# Designing a minibinder against a BrnT family toxin

How does a small protein hold a surface that mixes backbone hydrogen-bonding groups, greasy side chains and charges? That is the problem posed by a strand and a nearby helix of this bacterial BrnT family toxin. All structures and outcomes here are computed, not measured.

Target: MEFEWDEPRNELNIQKHGVSFLSAARVFDGPVFTVIENRKDYGEIRYISIGKVEVTELYVVYAVRNRRLRIISARRANRNERRKYREIFP

Starting binder, 87 residues: ERIVDIDDDYYAKLVNAELQVRRRSDRRVVGYAQLFPVEDDPDIVERVEIYDPNNRPRAILSGRIDLLNDEEVRAVGRFVVREVLGQ

Here is the predicted structure of the unmutated complex.
Amino acid sequence: MEFEWDEPRNELNIQKHGVSFLSAARVFDGPVFTVIENRKDYGEIRYISIGKVEVTELYVVYAVRNRRLRIISARRANRNERRKYREIFP
Amino acid sequence: ERIVDIDDDYYAKLVNAELQVRRRSDRRVVGYAQLFPVEDDPDIVERVEIYDPNNRPRAILSGRIDLLNDEEVRAVGRFVVREVLGQ
């Protein structure tokens, strides 16, 4: 699975959320659940995946372009998101 | 056809490669999951695609699920209820 991102965006995400896009990409090495973000103002389909890196559940937003995952943002999952993840992938 | 209880209002019915979530009161399908088993074992699923009753995709689960384990089937059923019905 191949990933890409805008490096200035990655730097801003680290400042804002304490999560690098390189770390976020690791969620796809294990179980994830994915929902489709169908907002009409995006002009493209965006996906949200919840997965785990070591002991931390992450919330990763991305688009699929040219068979690559373009990471847009990443943060720690909130309590409700973690509960959903742990119920399906305990 | 195998049935697994989800809660007081819904149950899961496994039919072929589908997990149908049905309301107990009227037995209507309120959402469903397409199940994608691994090559060598039809009871081990590695991908689940979740749809509302109008066939709109709502979610994907990517990970190992054992269809012979009622607790795991129930967990998928509950996930369908939450993602499709907003519960």

Initially, the binder's Ile60 and Ser62 form backbone hydrogen bonds with target Thr34 and Val32, pairing strand with strand. Its helix lays Phe79 against target Phe33, while Arg82 and Glu83 form salt bridges with target Glu87 and Lys84. Each round mutates the baseline, the best binder so far.

## Round 1

Problem: Would asparagine in place of Arg78 and isoleucine in place of Phe79 disrupt binding?

Solution: Yes, predicted binding is severely disrupted, with no reliable pose. Arg78 only grazes target Glu87, so losing the aromatic contact between Phe79 and target Phe33 seems the likelier cause.

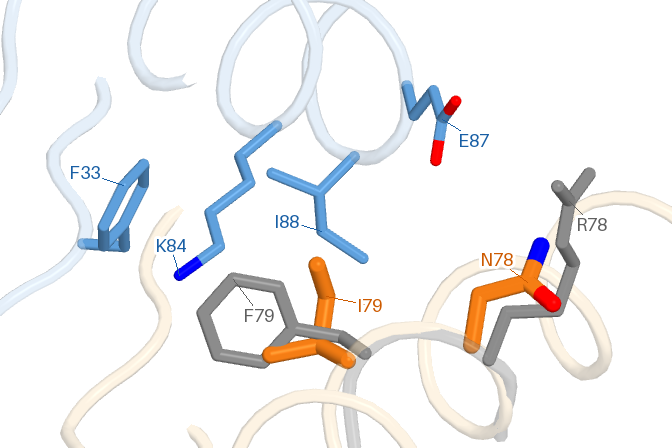
Ile79 and Asn78, overlaid on the earlier pose near target Phe33 and Glu87, with old side chains gray, new ones orange and target residues blue. Here and below, any dashes link polar atoms that lie close in one sampled model; the text follows the consensus of the predictions, so the two can differ.

## Round 2

Problem: With isoleucine in place of Leu61 and tyrosine in place of Arg82, would the binder lose grip?

Solution: No, its modelled grip tightens, and this becomes the baseline. Strand position 61 keeps target Ile88 and exchanges Phe33 for Phe89. Tyr82 trades the salt bridge for a hydrogen bond to target Glu87 and packs against Lys84, whose long hydrocarbon stem suits a ring. Either mutation could be responsible.

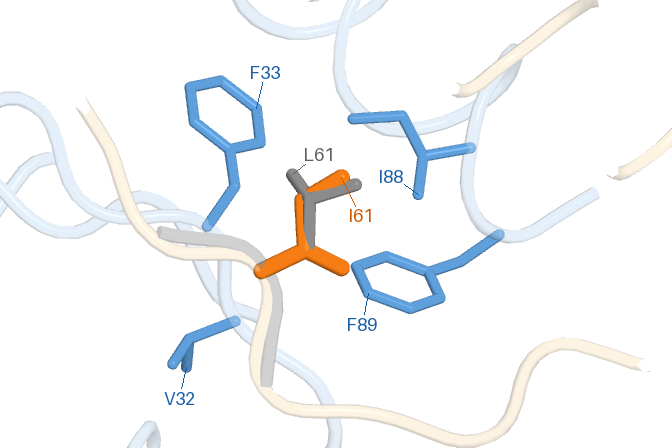
Isoleucine in place of Leu61, with target Phe33, Ile88 and Phe89.

## Round 3

Problem: Do alanine in place of Arg58, valine in place of Ile61, glutamate in place of Tyr82 and histidine in place of Glu83 help or hurt?

Solution: They hurt predicted binding badly. Ala58 keeps the backbone bond to target Ile36, but the shorter Val61 loses Ile88. Glu82 gives up Glu87 and only brushes Lys84, while His83 swaps the Lys84 salt bridge for packing on target Val35. These losses probably add up.

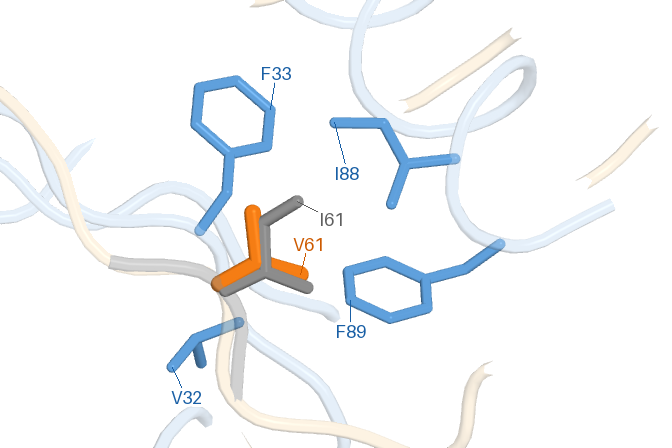
Valine in place of Ile61, with target Ile88 and Phe89.

## Round 4

Problem: Is the binder improved by arginine in place of Asp9, threonine in place of Val38, asparagine in place of Ser62 and leucine in place of Ile65?

Solution: It appears so in the model, and all four carry forward. Asn62 keeps the backbone bond to target Val32 and adds packing against it, a plausible source of the gain. Loop residue Leu65 grazes target Ile88 and now Phe89; positions 9 and 38 make no lasting contact.

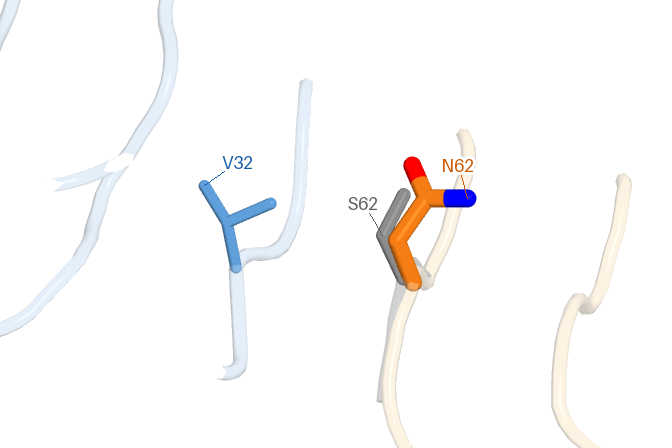
Asparagine in place of Ser62, beside target Val32.

## Round 5

Problem: Do proline in place of both Arg58 and Ile60, tyrosine in place of Arg78 and glutamine in place of Phe79 weaken the interaction?

Solution: Yes, the computed interaction weakens drastically, leaving no dependable pose. Proline lacks a backbone NH, which likely spoils pairing with target Ile36 and Thr34. Polar glutamine also seems a poor partner for target Phe33 and Ile88.

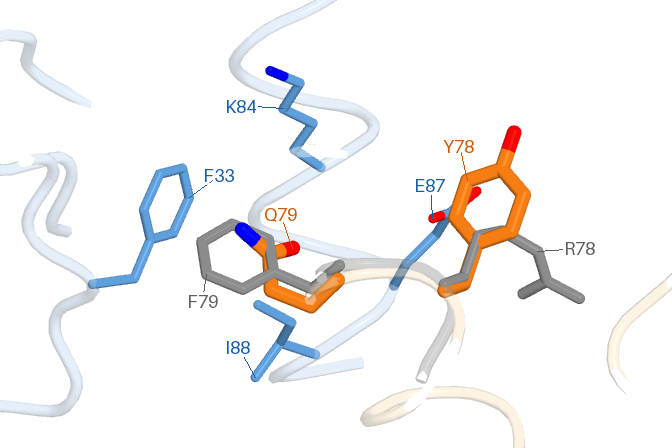
Gln79 and Tyr78, overlaid on the earlier pose near target Phe33, Glu87 and Ile88.

## Round 6

Problem: Do asparagine in place of Arg58, glutamine in place of Ile61 and leucine in place of Phe79 favour or disfavour binding?

Solution: They strongly disfavour predicted binding, and no convincing complex emerges. Gln61 would put an amide against the greasy target Ile88 and Phe89, perhaps without hydrogen-bond partners.

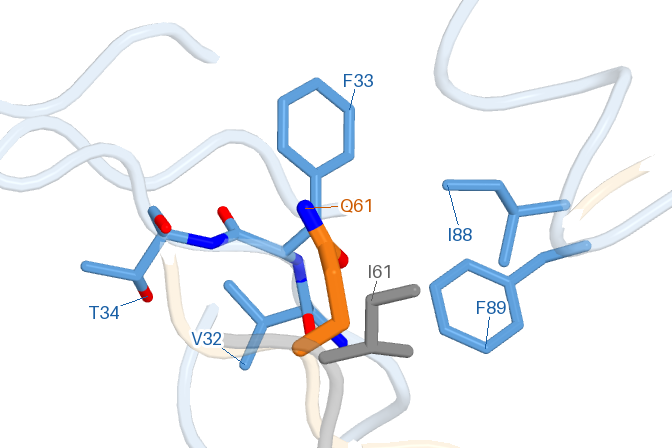
Glutamine in place of Ile61, overlaid on the earlier pose near target Ile88 and Phe89.

## Round 7

Problem: Would tyrosine in place of Arg58, alanine in place of Ile60, isoleucine in place of Arg78 and phenylalanine in place of Glu83 disrupt binding?

Solution: Yes, modelled binding collapses and the pose becomes uncertain. Phe83 cannot form the salt bridge with target Lys84, and alanine, a weaker strand former, may loosen pairing with Thr34.

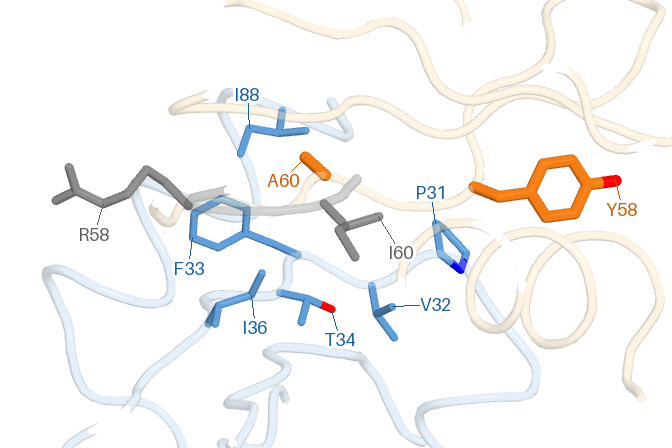
Ala60 and Tyr58, with target Thr34 and Ile36.

## Round 8

Problem: With threonine in place of Arg58, alanine in place of Gly63, arginine in place of Phe79 and aspartate in place of Glu83, would the binder lose grip?

Solution: Yes, its predicted grip loosens greatly, with no trustworthy placement. Arg79 would bring charge to nonpolar target Phe33 and Ile88, and the shorter Asp83 may struggle to reach Lys84.

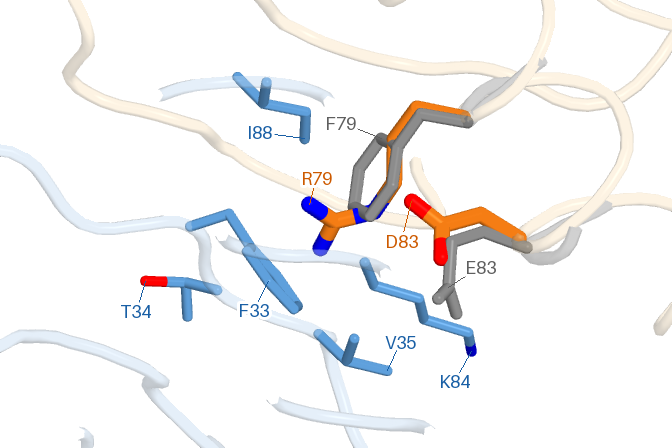
Arg79 and Asp83, overlaid on the earlier pose near target Phe33, Lys84 and Ile88.

## Round 9

Problem: Do alanine in place of Gly31, lysine in place of Gln34 and asparagine in place of Glu72 help or hurt?

Solution: They help predicted binding and join the baseline. None of these binder positions, two in a strand and one in the helix, steadily touches the target. Glu83 gains packing on target Val35, but the contacts do not show why.

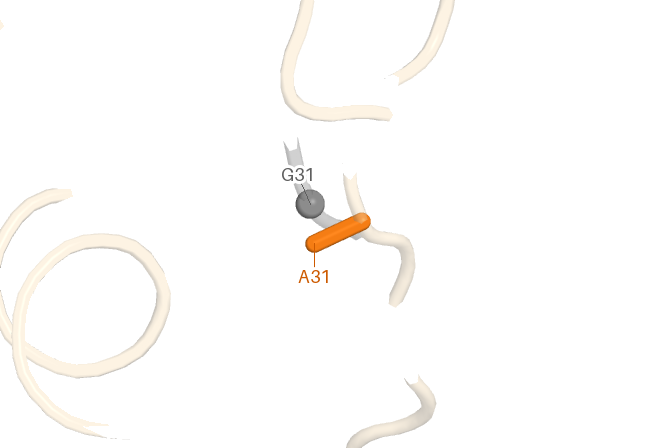
Alanine in place of binder Gly31, with no target residue close enough to draw.

## Round 10

Problem: Is the binder improved by histidine in place of Arg58, valine in place of Ile60, alanine in place of Asn62 and leucine in place of Phe79?

Solution: It appears not; computed binding worsens. The backbone bonds survive, and Leu79 contacts target Phe33, Lys84 and Ile88. Binder Ala59, Ile61 and Glu83 gain Phe33, while Glu83 loses Val35. Neighbours may be imperfectly filling the space left by the ring.

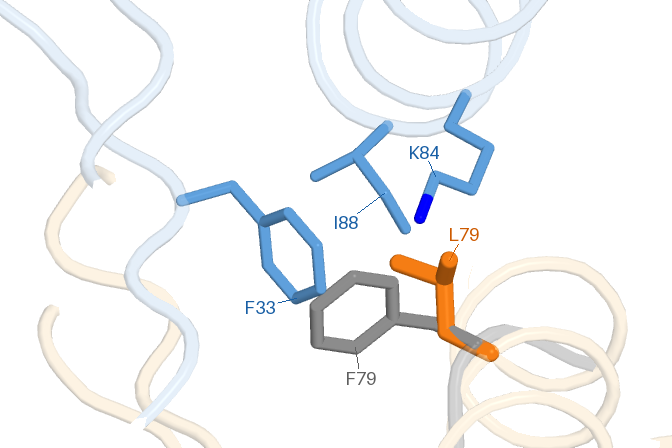
Leucine in place of Phe79, with target Phe33, Lys84 and Ile88.

## Round 11

Problem: Do glutamate in place of Ala59, isoleucine in place of Asn62 and arginine in place of Ala75 weaken the interaction?

Solution: Yes, sharply in the prediction, which finds no clear pose. Ala59 lightly touches the target strand and Ala75 packs against target Glu87, so long, charged replacements may crowd the interface.

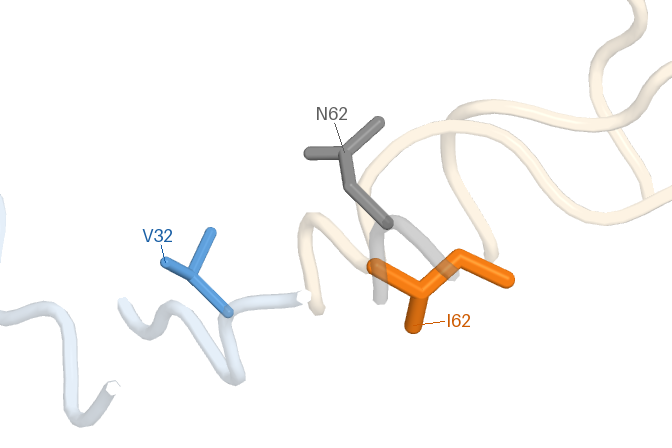
Isoleucine in place of Asn62, beside target Val32.

## Round 12

Problem: Do leucine in place of Ala59 and tyrosine in place of Phe79 favour or disfavour binding?

Solution: They heavily disfavour modelled binding. Yet Leu59 packs against target Val35, Tyr79 keeps Phe33 and Ile88, and binder Ala75 gains Ile88. The contacts do not explain the drop; crowding or a buried hydroxyl might.

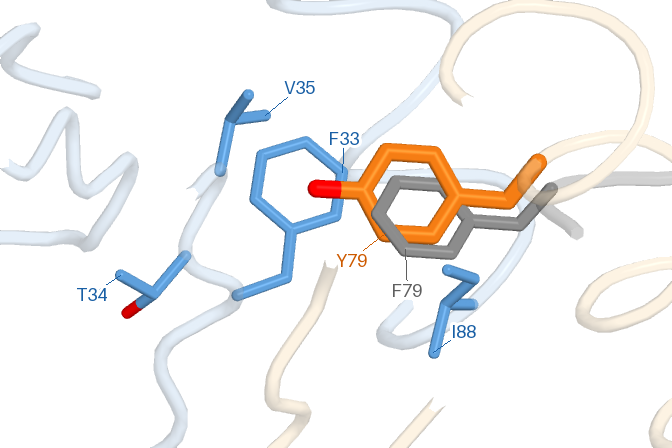
Tyrosine in place of Phe79, with target Phe33 and Ile88.

## Round 13

Problem: Would alanine in place of Ile61, leucine in place of Phe79 and phenylalanine in place of Tyr82 disrupt binding?

Solution: Yes, predicted binding declines, though the pose holds. Ala61 keeps target Phe89 but loses Ile88, a likely cost. Leu79 makes the same contacts as in round 10, and Phe82 preserves the packing on target Lys84.

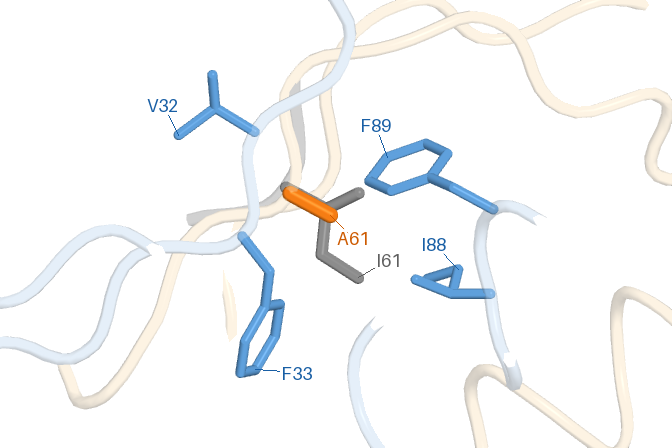
Alanine in place of Ile61, with target Ile88 and Phe89.

## Round 14

Problem: With leucine in place of both Arg58 and Gly63, proline in place of Asn62 and phenylalanine in place of Leu65, would the binder lose grip?

Solution: Yes, its computed grip largely fails, without a credible pose. Pro62 probably disturbs pairing with target Val32, and the bulkier loop may clash where Gly63 skims target Pro31 and Phe89.

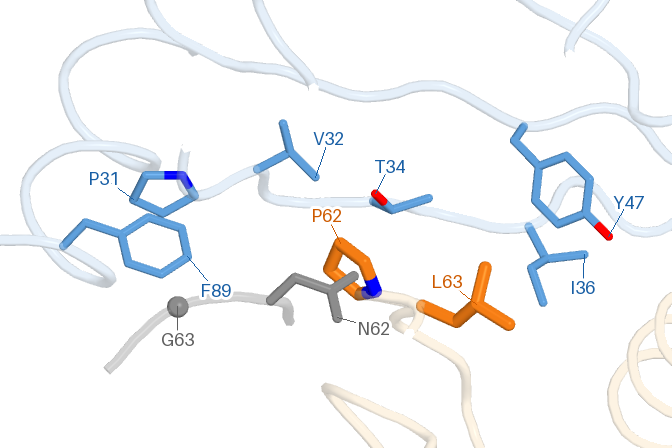
Pro62 and Leu63, with target Pro31, Val32 and Phe89.

## Round 15

Problem: Do aspartate in place of Asn54 and glutamine in place of Arg56 help or hurt?

Solution: Neither; predicted binding is about the same, so the baseline stays. These loop positions make no sustained target contact before or after, which may explain why their charge matters little.

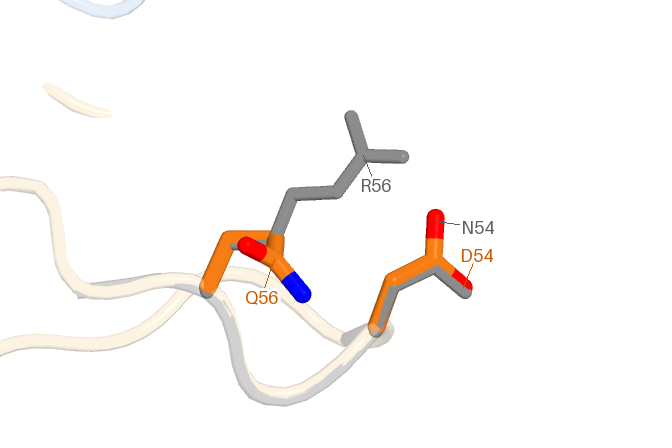
Asp54 and Gln56, with no target residue close enough to draw.

## Round 16

Problem: Is the binder improved by alanine in place of Ile61, proline in place of Asn62 and arginine in place of Tyr82?

Solution: It appears not; modelled binding worsens greatly, with no settled pose. Ala61 and Arg82 each occur in earlier designs that hold a pose, so suspicion falls on proline opposite target Val32.

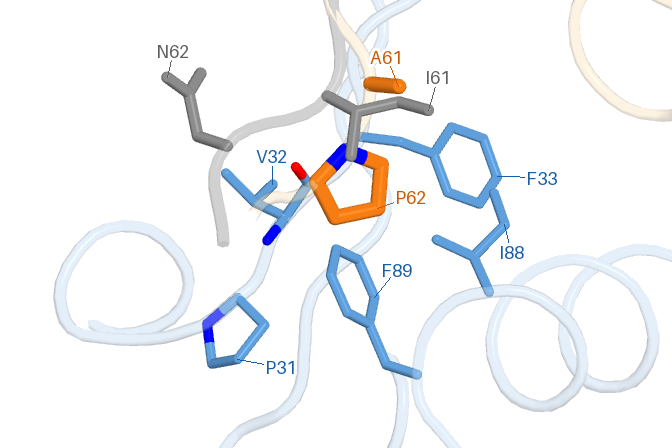
Pro62 and Ala61, overlaid on the earlier pose near target Val32, Ile88 and Phe89.

## What this target wants

The best design combines the mutations of rounds 2, 4 and 9. Its interface is confidently modelled, and its predicted binding is far better than the starting binder's.

Final binder: ERIVDIDDRYYAKLVNAELQVRRRSDRRVVAYAKLFPTEDDPDIVERVEIYDPNNRPRAIINGRLDLLNDENVRAVGRFVVYEVLGQ

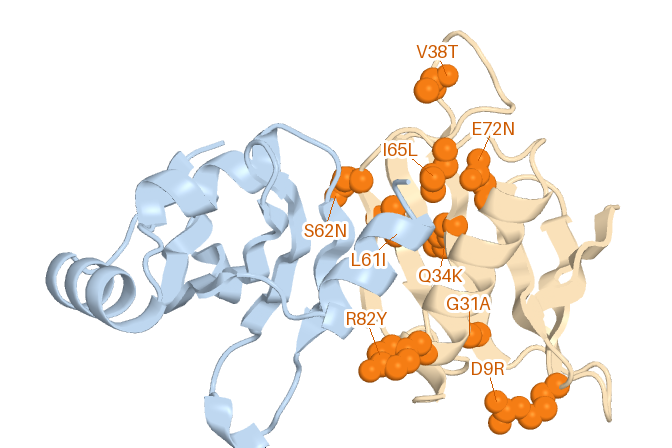
The final complex, with the target pale blue, the binder pale orange and side chains that differ from the start as orange spheres.

The predictions favour a binder strand whose positions 58, 60 and 62 make backbone bonds to target Ile36, Thr34 and Val32. Beside it, they favour nonpolar packing: Pro57 on target Ile36, Ile61 on Ile88 and Phe89, Leu65 on Ile88, and Phe79 on Phe33 and Ile88. Along the binder helix, Arg78 and Glu83 supply opposite charges for target Glu87 and Lys84, while Tyr82 lays a ring against Lys84.

Because mutations always come in groups, individual preferences remain inferences. Still, the predictions argue against proline at the pairing positions, smaller or polar residues at 61, replacing Phe79, removing the charge at 83, and adding bulk at Ala59, Gly63 or Ala75.